# Antibody Fv substitutions against a SAUR family protein

The target was a SAUR family protein from Pentapetalae.

Target sequence: MAKKEEAAGGRRRAPKGHFVVYVGNEMKRFVVPISYLHNPMFQQLLNNAADEYGYSNQNGIVLPCDVSTFNSLISFLGNN

Starting Fv, numbered sequentially along each chain: VH: QITLKESGPTLVKPTQTLTLTCTFSGFSLSDIGVGVSWIRQPPGKALEWLASIFGRRRKTYNPSLKSRLTVTKDTSKNQVVLTMTNMDPVDTATYYCARRGPPDKVYWGQGTLVTVSS VL: DIQMTQSPSSLSTSVGDRVTITCRASQDINDNLAWYQQKPGKAPKLLIYDADDLASGVASRFSGSGSGTDFTFTISSLQPEDVATYFCQQSYYDTRTFGQGTKLEIK

Predicted starting complex, target first:
């Protein structure tokens, strides 16, 4: 099911136990579980983001991949 | 006030290299995460994405045109430059630069018509 | 490559009528679809993003729906200023692809 995940007026709000990332050149907003911070594949994506954008970003986490690549990762993480 | 403006030649001969510059005001290209895209539109036809540059080094290209395209960023001049080699009359189009703002906005330049003819 | 196919290619209807334009993606793109309005001599204007979210400053008569491969753009009551060409565009892949456009006219 490919549904949008937000309803909040502010783009920076996330439900408890979750955080916001932005994906791709379109800066598509995703809300993901905090548990993903411990996954090695997700950590590699964060390391790539740090190499591309630096370690601080006042607008949240920006990931250097397209939405299709991110969805593949999220699907894999949801199955494991 | 964010504005984008395309500049470059309006007439190019077949086989020549086209260089187009997108100049920005109202924001800085040194801002992390700012993505800029080049899109073209032949007269009366569909929009065609050419290339994007995002972050420090991330570049993406239309696969069918990749061997002919280079996009670069010059933060000191607040400019993004597109180079397209081996121009052909079928490349005649209006060329746009565009920047994604917040998810609900896209900023486009006015476009520049490039005619390729002998 | 992903293809975006719009239907119809042109449409002529009356002020006040409901207008419906469809866009089909050759692969599942979830909700990663935008609708643009383009008037002659002008750059495209974003109307709808993420399939059904209204862009900033866009009139409420415009709406979008769909997910996966089949998407619909609707003008609830056509106004004279809505004469334009409308494009869909996918943002699921970095190789951004536009539909061929739908030319909307008033008869």
């Amino acid at each position: 099911m490919a549904k949008k995940e937000e309803a909040a007026g502010g783009r920076r709000r996330a439900p408890k136990g979750h955080f916001v990332v932005y994906v791709g050149n379109e800066m598509k907003r995703f809300v993901v579980p905090i548990s993903y911070l411990h996954n090695p594949m997700f950590q590699q994506l964060l390391n790539n983001a740090a190499d591309e954008y630096g370690y601080s970003n006042q607008n949240g986490i920006v990931l250097p991949c397209d939405v299709s690549t991110f969805n593949s990762l999220i699907s894999f993480l949801g199955n494991n | 006030q964010i504005t984008l403006k395309e500049s470059g030649p309006t007439l190019v001969k077949p086989t020549q290299t086209l260089t187009l510059t997108c100049t920005f005001s109202g924001f800085s290209l040194s801002d992390i995460g700012v993505g800029v895209s080049w899109i073209r539109q032949p007269p009366g036809k569909a929009l065609e994405w050419l290339a994007s540059i995002f972050g420090r080094r991330r570049k993406t290209y239309n696969p069918s045109l990749k061997s002919r395209l280079t996009v670069t960023k010059d933060t000191s001049k607040n400019q993004v430059v597109l180079t397209m080699t081996n121009m052909d009359p079928v490349d005649t189009a209006t060329y746009y630069c565009a920047r994604r703002g917040p998810p609900d906005k896209v900023y486009w330049g006015q476009g520049t018509l490039v005619t390729v003819s002998s | 490559d992903i293809q975006m196919t719009q239907s119809p290619s042109s449409l002529s209807t009356s002020v006040g009528d409901r207008v419906t334009i469809t866009c089909r993606a050759s692969q599942d793109i979830n909700d990663n679809l935008a609708w643009y309005q383009q008037k002659p001599g002008k750059a495209p204007k974003l109307l709808i993003y993420d399939a059904d979210d209204l862009a900033s400053g866009v009139a409420s008569r415009f709406s979008g729906s769909g997910s996966g491969t089949d998407f619909t753009f609707t003008i609830s009551s056509l106004q004279p200023e809505d004469v334009a060409t409308y494009f869909c565009q996918q943002s699921y892949y970095d190789t951004r692809t536009f539909g061929q456009g739908t030319k909307l006219e008033i008869k």

All structures and binding outcomes here were predicted computationally, not measured.

## The contacts around target Tyr53 and Lys28

The first mutant combined heavy-chain Ile32Glu and Arg57His with light-chain Asp31Ile. Ile32 had rested against target Tyr53, the Arg57 backbone had hydrogen-bonded to target Glu52, and Asp31 had formed a salt bridge with target Lys28. The mutant was predicted to bind more weakly than the start. Glu32 only grazed target Asn59, Ile31 lay against target Lys4 and Ala7, and light-chain Asn32 also lost Lys28. These losses probably outweighed an added hydrogen bond from His57 to Glu52.

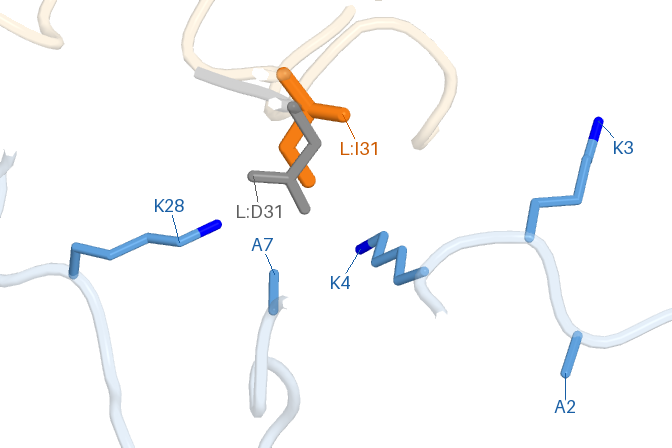
Light-chain Asp31Ile, with the old side chain gray, the new one orange, and target residues including Lys4, Ala7 and Lys28 blue. In every panel, a dashed line is a polar contact in that particular model; the discussion ignores those that don't recur across predictions.

Heavy-chain Phe54Trp was tried with light-chain Asp52Tyr and Tyr92Gln. Phe54 had nestled among target Gly24, Asn25, Met27, Tyr53 and Val62, Tyr92 had packed and hydrogen-bonded along target Val67, Ser68 and Asn71, and Asp52 had no steady partner. The set was predicted to impair binding severely. No reliable complex emerged, perhaps because two broad aromatic contacts changed at once.

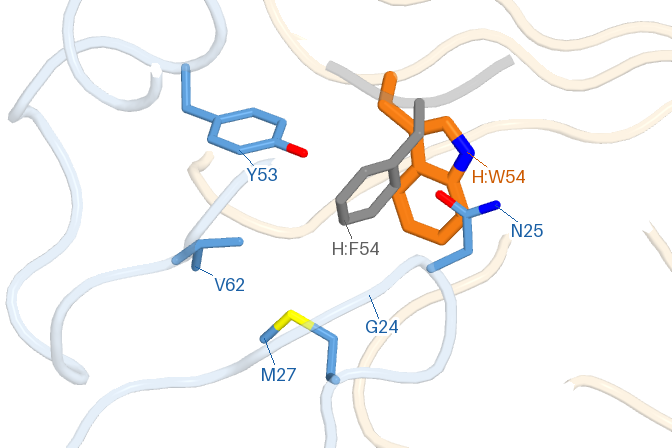
Heavy-chain Phe54Trp with target Asn25, Met27, Tyr53 and Val62.

## Light-chain Asn32, Tyr92 and their surroundings

Light-chain Asn32Gln, Tyr92Gln and Tyr93Leu replaced a hydrogen-bond partner of target Lys28 and both tyrosines lying against target Ser68. Binding was predicted to weaken greatly. The Fv could not be placed with confidence, so lost aromatic packing was only a possible cause.

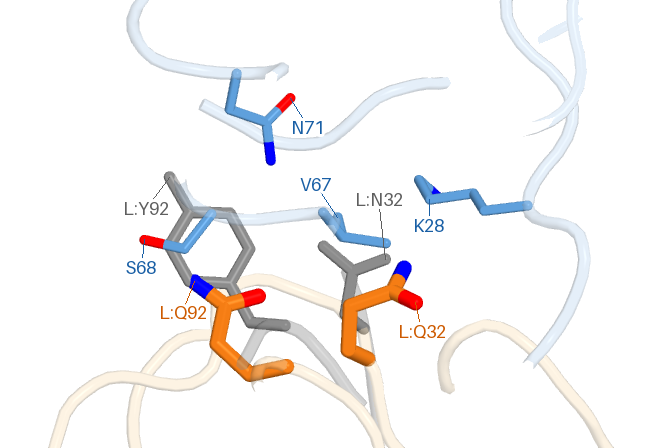
Light-chain Tyr92Gln and Asn32Gln with target Lys28, Val67, Ser68 and Asn71.

The same light-chain positions took Asn32Asp, Tyr92Leu and Tyr93His, along with Asn30Asp at a residue that had brushed target Asn71. This mutant too was predicted to bind far more weakly, with no dependable pose. Aspartate might have suited target Lys28, but any benefit was apparently overwhelmed.

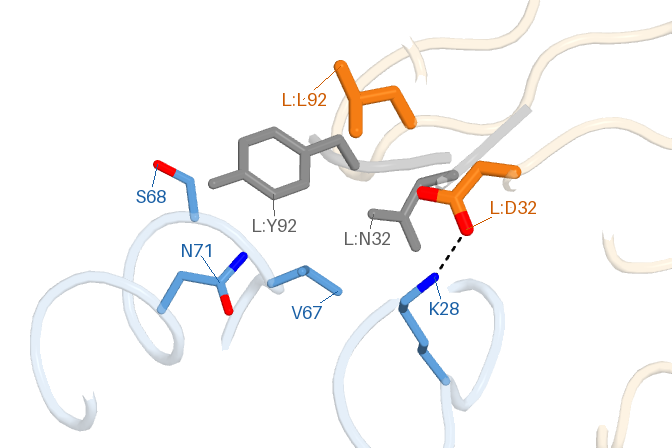
Light-chain Tyr92Leu and Asn32Asp with target Lys28, Val67, Ser68 and Asn71.

Heavy-chain Ser37Tyr accompanied light-chain Asn32Gln and Asp52Gln. Ser37 had just reached target Asn25, Asn32 had bonded to target Lys28, and Asp52 had lacked a partner. Predicted binding was about unchanged, and the start was retained. Tyr37 packed against Asn25 and hydrogen-bonded to target Glu26, while Gln32 touched target Lys28 and Val67 without the old hydrogen bond. Gain and loss may have cancelled.

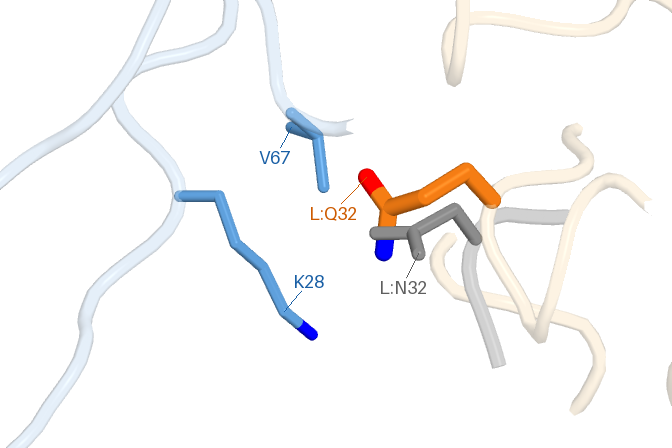
Light-chain Asn32Gln with target Lys28 and Val67.

Heavy-chain Phe54Tyr and light-chain Tyr92Leu and Arg96Trp altered the rings beside target Met27 and Val67 and a salt bridge to target Glu26. Together they were predicted to weaken binding sharply. The pose was unreliable, as in every earlier mutant lacking Tyr92, which implicated that ring without isolating it.

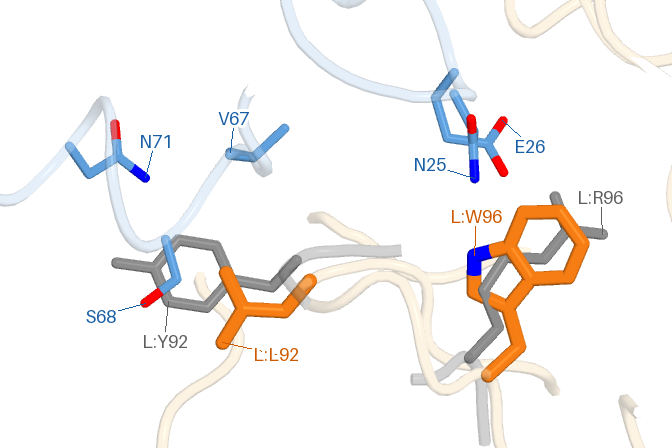
Light-chain Tyr92Leu and Arg96Trp with target Glu26, Val67 and Ser68.

## The heavy-chain loops

Heavy-chain Ser52Asn and Ile53Tyr came with light-chain Asp53Pro. Ser52 had skimmed target Asn25, Ile53 had no steady contact, and Asp53 had paired with target Lys4. Binding was predicted to be much weaker than at the start. No trustworthy pose explained this, although the larger residues or the proline might have distorted their loops.

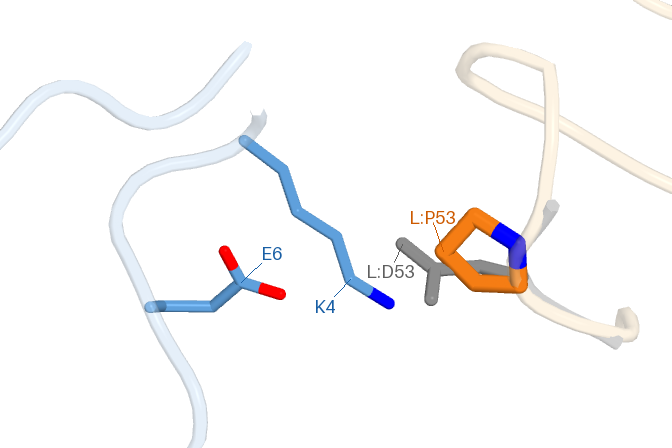
Light-chain Asp53Pro, overlaid on the starting pose, with target Lys4 and Glu6.

Another mutant carried heavy-chain Gly55His, Arg56Asn and Arg58Met plus light-chain Asp31Phe. Gly55 had grazed target Glu52 and Tyr53, both arginine backbones had bonded to Glu52, and Arg58 had lain against target Pro64 and Cys65. Asp31 had paired with target Lys28. The substitutions were predicted to impair binding greatly. The pose was uncertain, but removing complementary charges from both chains plausibly contributed.

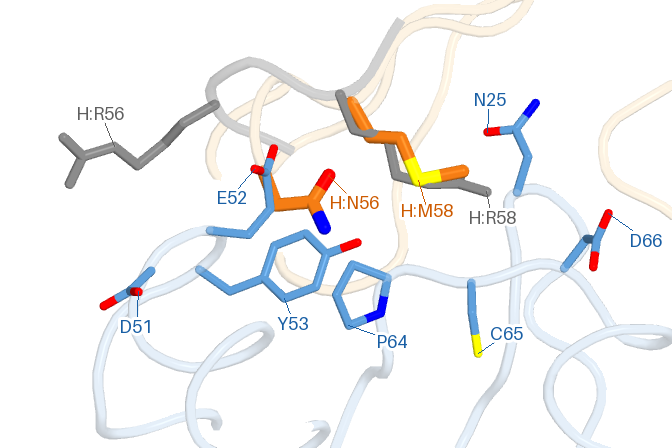
Heavy-chain Arg58Met and Arg56Asn, overlaid on the starting pose, with target Glu52, Pro64 and Cys65.

Heavy-chain Gly33Lys and Arg100Thr were combined with light-chain Tyr93Thr. Gly33 had brushed target Met27 and Tyr53, Arg100 had formed a salt bridge with target Glu26, and Tyr93 had rested on target Ser68. This mutant was predicted to bind more tightly and became the best design so far. Lys33 reached target Tyr22 and Asn59, bonding to the latter's backbone, while Thr100 bonded to the target Asn25 backbone. Thr93 made only faint contact. The new bonds may have more than repaid the lost salt bridge.

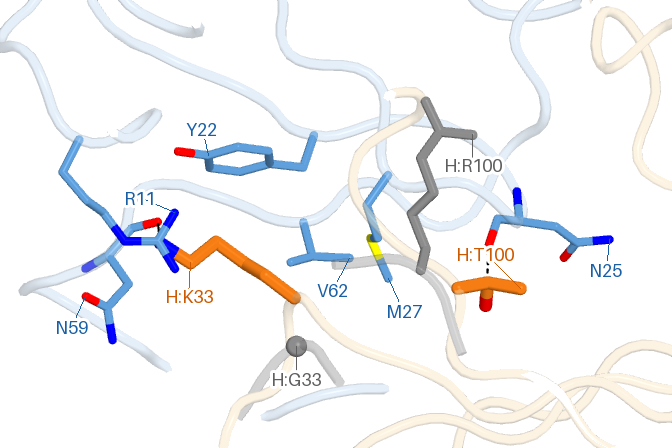
Heavy-chain Gly33Lys and Arg100Thr, overlaid, with target Tyr22, Asn25 and Asn59.

On that background came heavy-chain Lys33Glu, Phe54Trp and Arg57Gln. Lys33 had held target Tyr22 and Asn59, Phe54 had touched target Asn25 and Met27, and Arg57 had bonded to the target Asp51 backbone. Binding was predicted to weaken. Trp54 kept its neighbours, but Glu33 and Gln57 lost the bonds to the target backbone, a likely cost. Charged glutamate cannot replace lysine as a hydrogen-bond donor.

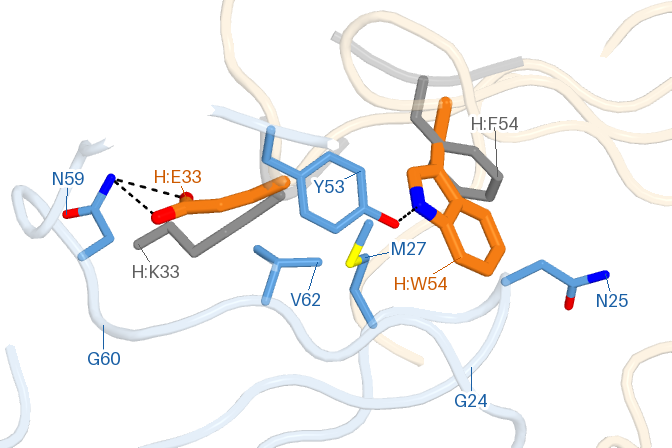
Heavy-chain Lys33Glu and Phe54Trp with target Asn25, Met27 and Asn59.

Heavy-chain Ile32Leu and Arg58Phe joined light-chain Ser91Ala. Ile32 had contacted target Val62, while Arg58 and Ser91 had hydrogen-bonded to target Tyr53 and Glu26, respectively. The mutant was predicted to bind more weakly than the best design so far. Leu32 moved to Tyr53, Phe58 met target Glu52 and Pro64, and Ala91 stayed against Glu26. Nonpolar packing apparently did not make up for the lost hydrogen bonds.

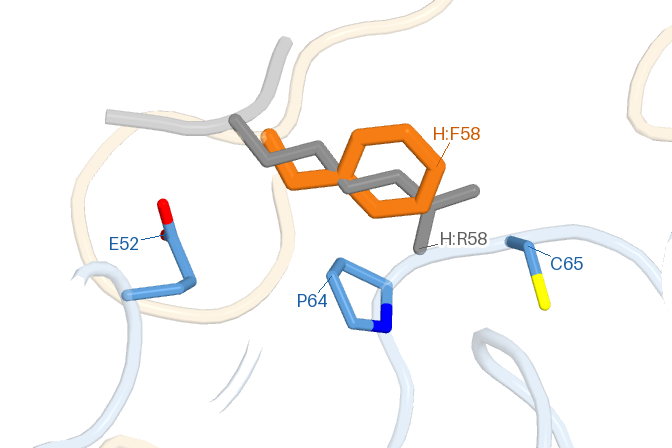
Heavy-chain Arg58Phe, overlaid, with target Glu52, Pro64 and Cys65.

Heavy-chain Gly55Ala and Arg56Gly were tried with light-chain Asp53Asn. Of the old residues, only Arg56 had a steady partner in the best design so far, target Tyr53. The substitutions were predicted to strengthen binding and were carried forward. Ala55 and Gly56 merely skimmed the target, and Asn53 made no steady contact. However, heavy-chain Phe54 regained Tyr53 and heavy-chain Arg58 formed a backbone bond with target Glu52, suggesting that the loop had settled differently.

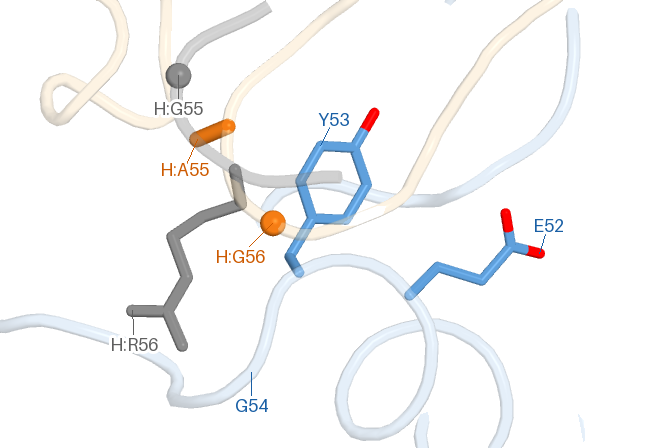
Heavy-chain Arg56Gly and Gly55Ala with target Glu52, Tyr53 and Gly54.

## The target loop from Asn25 to Met27

Heavy-chain Phe54Ile, Arg57Leu and Thr100Ser came with light-chain Tyr92Pro. On the target, Phe54 had touched Asn25, Met27 and Tyr53, Arg57 had bonded to Asp51 and Glu52, Thr100 to Asn25, and Tyr92 to Val67 and Ser68. The mutant was predicted to bind far more weakly. Ser100 and Pro92 kept their hydrogen bonds, but the tyrosine's packing vanished, the pose shifted, and heavy-chain positions 57 and 58 lost their bonds to Glu52. Both losses probably mattered.

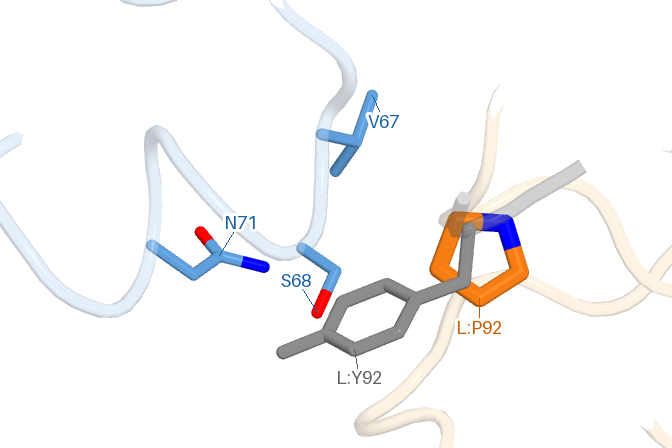
Light-chain Tyr92Pro with target Val67, Ser68 and Asn71.

Heavy-chain Ile32Val, Lys33Val, Phe54Tyr and Gly101Leu followed. On the target, Ile32 had contacted Asn57 and Val62, Lys33 had held Tyr22 and Asn59, Phe54 had met Asn25, Met27 and Tyr53, and Gly101 had grazed Glu26 and Met27. The combination was predicted to impair binding severely. Tyr54 hydrogen-bonded to Asn25, but Val33 lost Asn59, Leu101 found no partner, and heavy-chain Arg58 lost bonds to target Glu52 and Pro64. The lost polar contacts likely dominated.

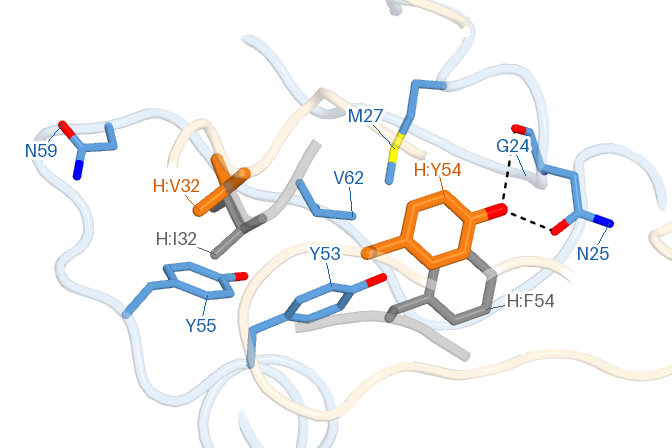
Heavy-chain Ile32Val and Phe54Tyr with target Asn25, Met27, Tyr53 and Val62.

Heavy-chain Gly35Ala and Lys105Asp accompanied light-chain Asn30Ser and Ser91Arg. Neither heavy-chain residue had a steady contact, whereas Asn30 had hydrogen-bonded to target Asn71 and Ser91 to target Glu26. The set was predicted to improve binding and was kept. Ser30 lost its contact, but Arg91 formed a salt bridge with Glu26 and heavy-chain Ser52 gained a hydrogen bond to target Asn25. The charge pairing was a plausible reason, though it was never tested alone.

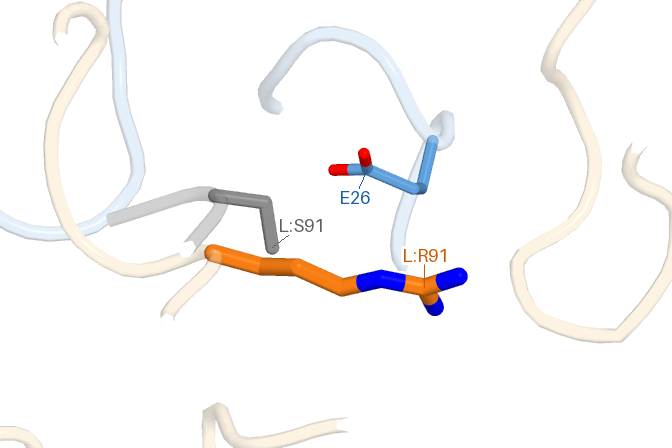
Light-chain Ser91Arg with target Glu26.

## The whole interface

That mutant was the best overall, predicted to bind far more tightly than the start and with a confidently modelled interface. It carried heavy-chain Gly33Lys, Gly35Ala, Gly55Ala, Arg56Gly, Arg100Thr and Lys105Asp, and light-chain Asn30Ser, Asp53Asn, Ser91Arg and Tyr93Thr.

Final Fv: VH: QITLKESGPTLVKPTQTLTLTCTFSGFSLSDIKVAVSWIRQPPGKALEWLASIFAGRRKTYNPSLKSRLTVTKDTSKNQVVLTMTNMDPVDTATYYCARTGPPDDVYWGQGTLVTVSS VL: DIQMTQSPSSLSTSVGDRVTITCRASQDISDNLAWYQQKPGKAPKLLIYDADNLASGVASRFSGSGSGTDFTFTISSLQPEDVATYFCQQRYTDTRTFGQGTKLEIK

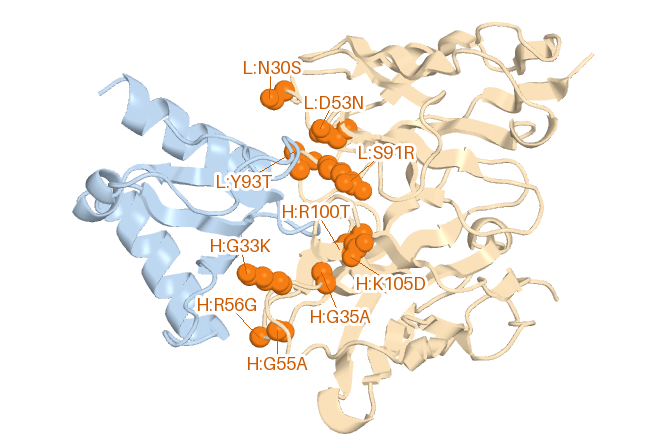
The final complex, with the target pale blue, the Fv pale orange and side chains differing from the start as orange spheres.

In the heavy chain, the predictions favored hydrophobic Ile32 against target Tyr53 and Val62, and aromatic Phe54 against target Asn25 and Met27. They also favored hydrogen-bond partners for the target backbone, with long Lys33 reaching Asn59 and short Thr100 meeting Asn25. Near target Glu52, the preferred loop had small residues at 55 and 56 and arginines at 57 and 58.

In the light chain, they favored complementary charges: Arg91 and Arg96 for target Glu26, and Asp31 and Asp50, supported by polar Asn32, for target Lys28. Aromatic Tyr92 covered target Val67 and Ser68.

The predictions argued against replacing light-chain Tyr92 or Asp31, or heavy-chain Ile32, Lys33, Phe54, Arg57 or Arg58. Every mutant that did so was predicted to bind more weakly, although the substitutions always came in groups and their individual effects remained uncertain.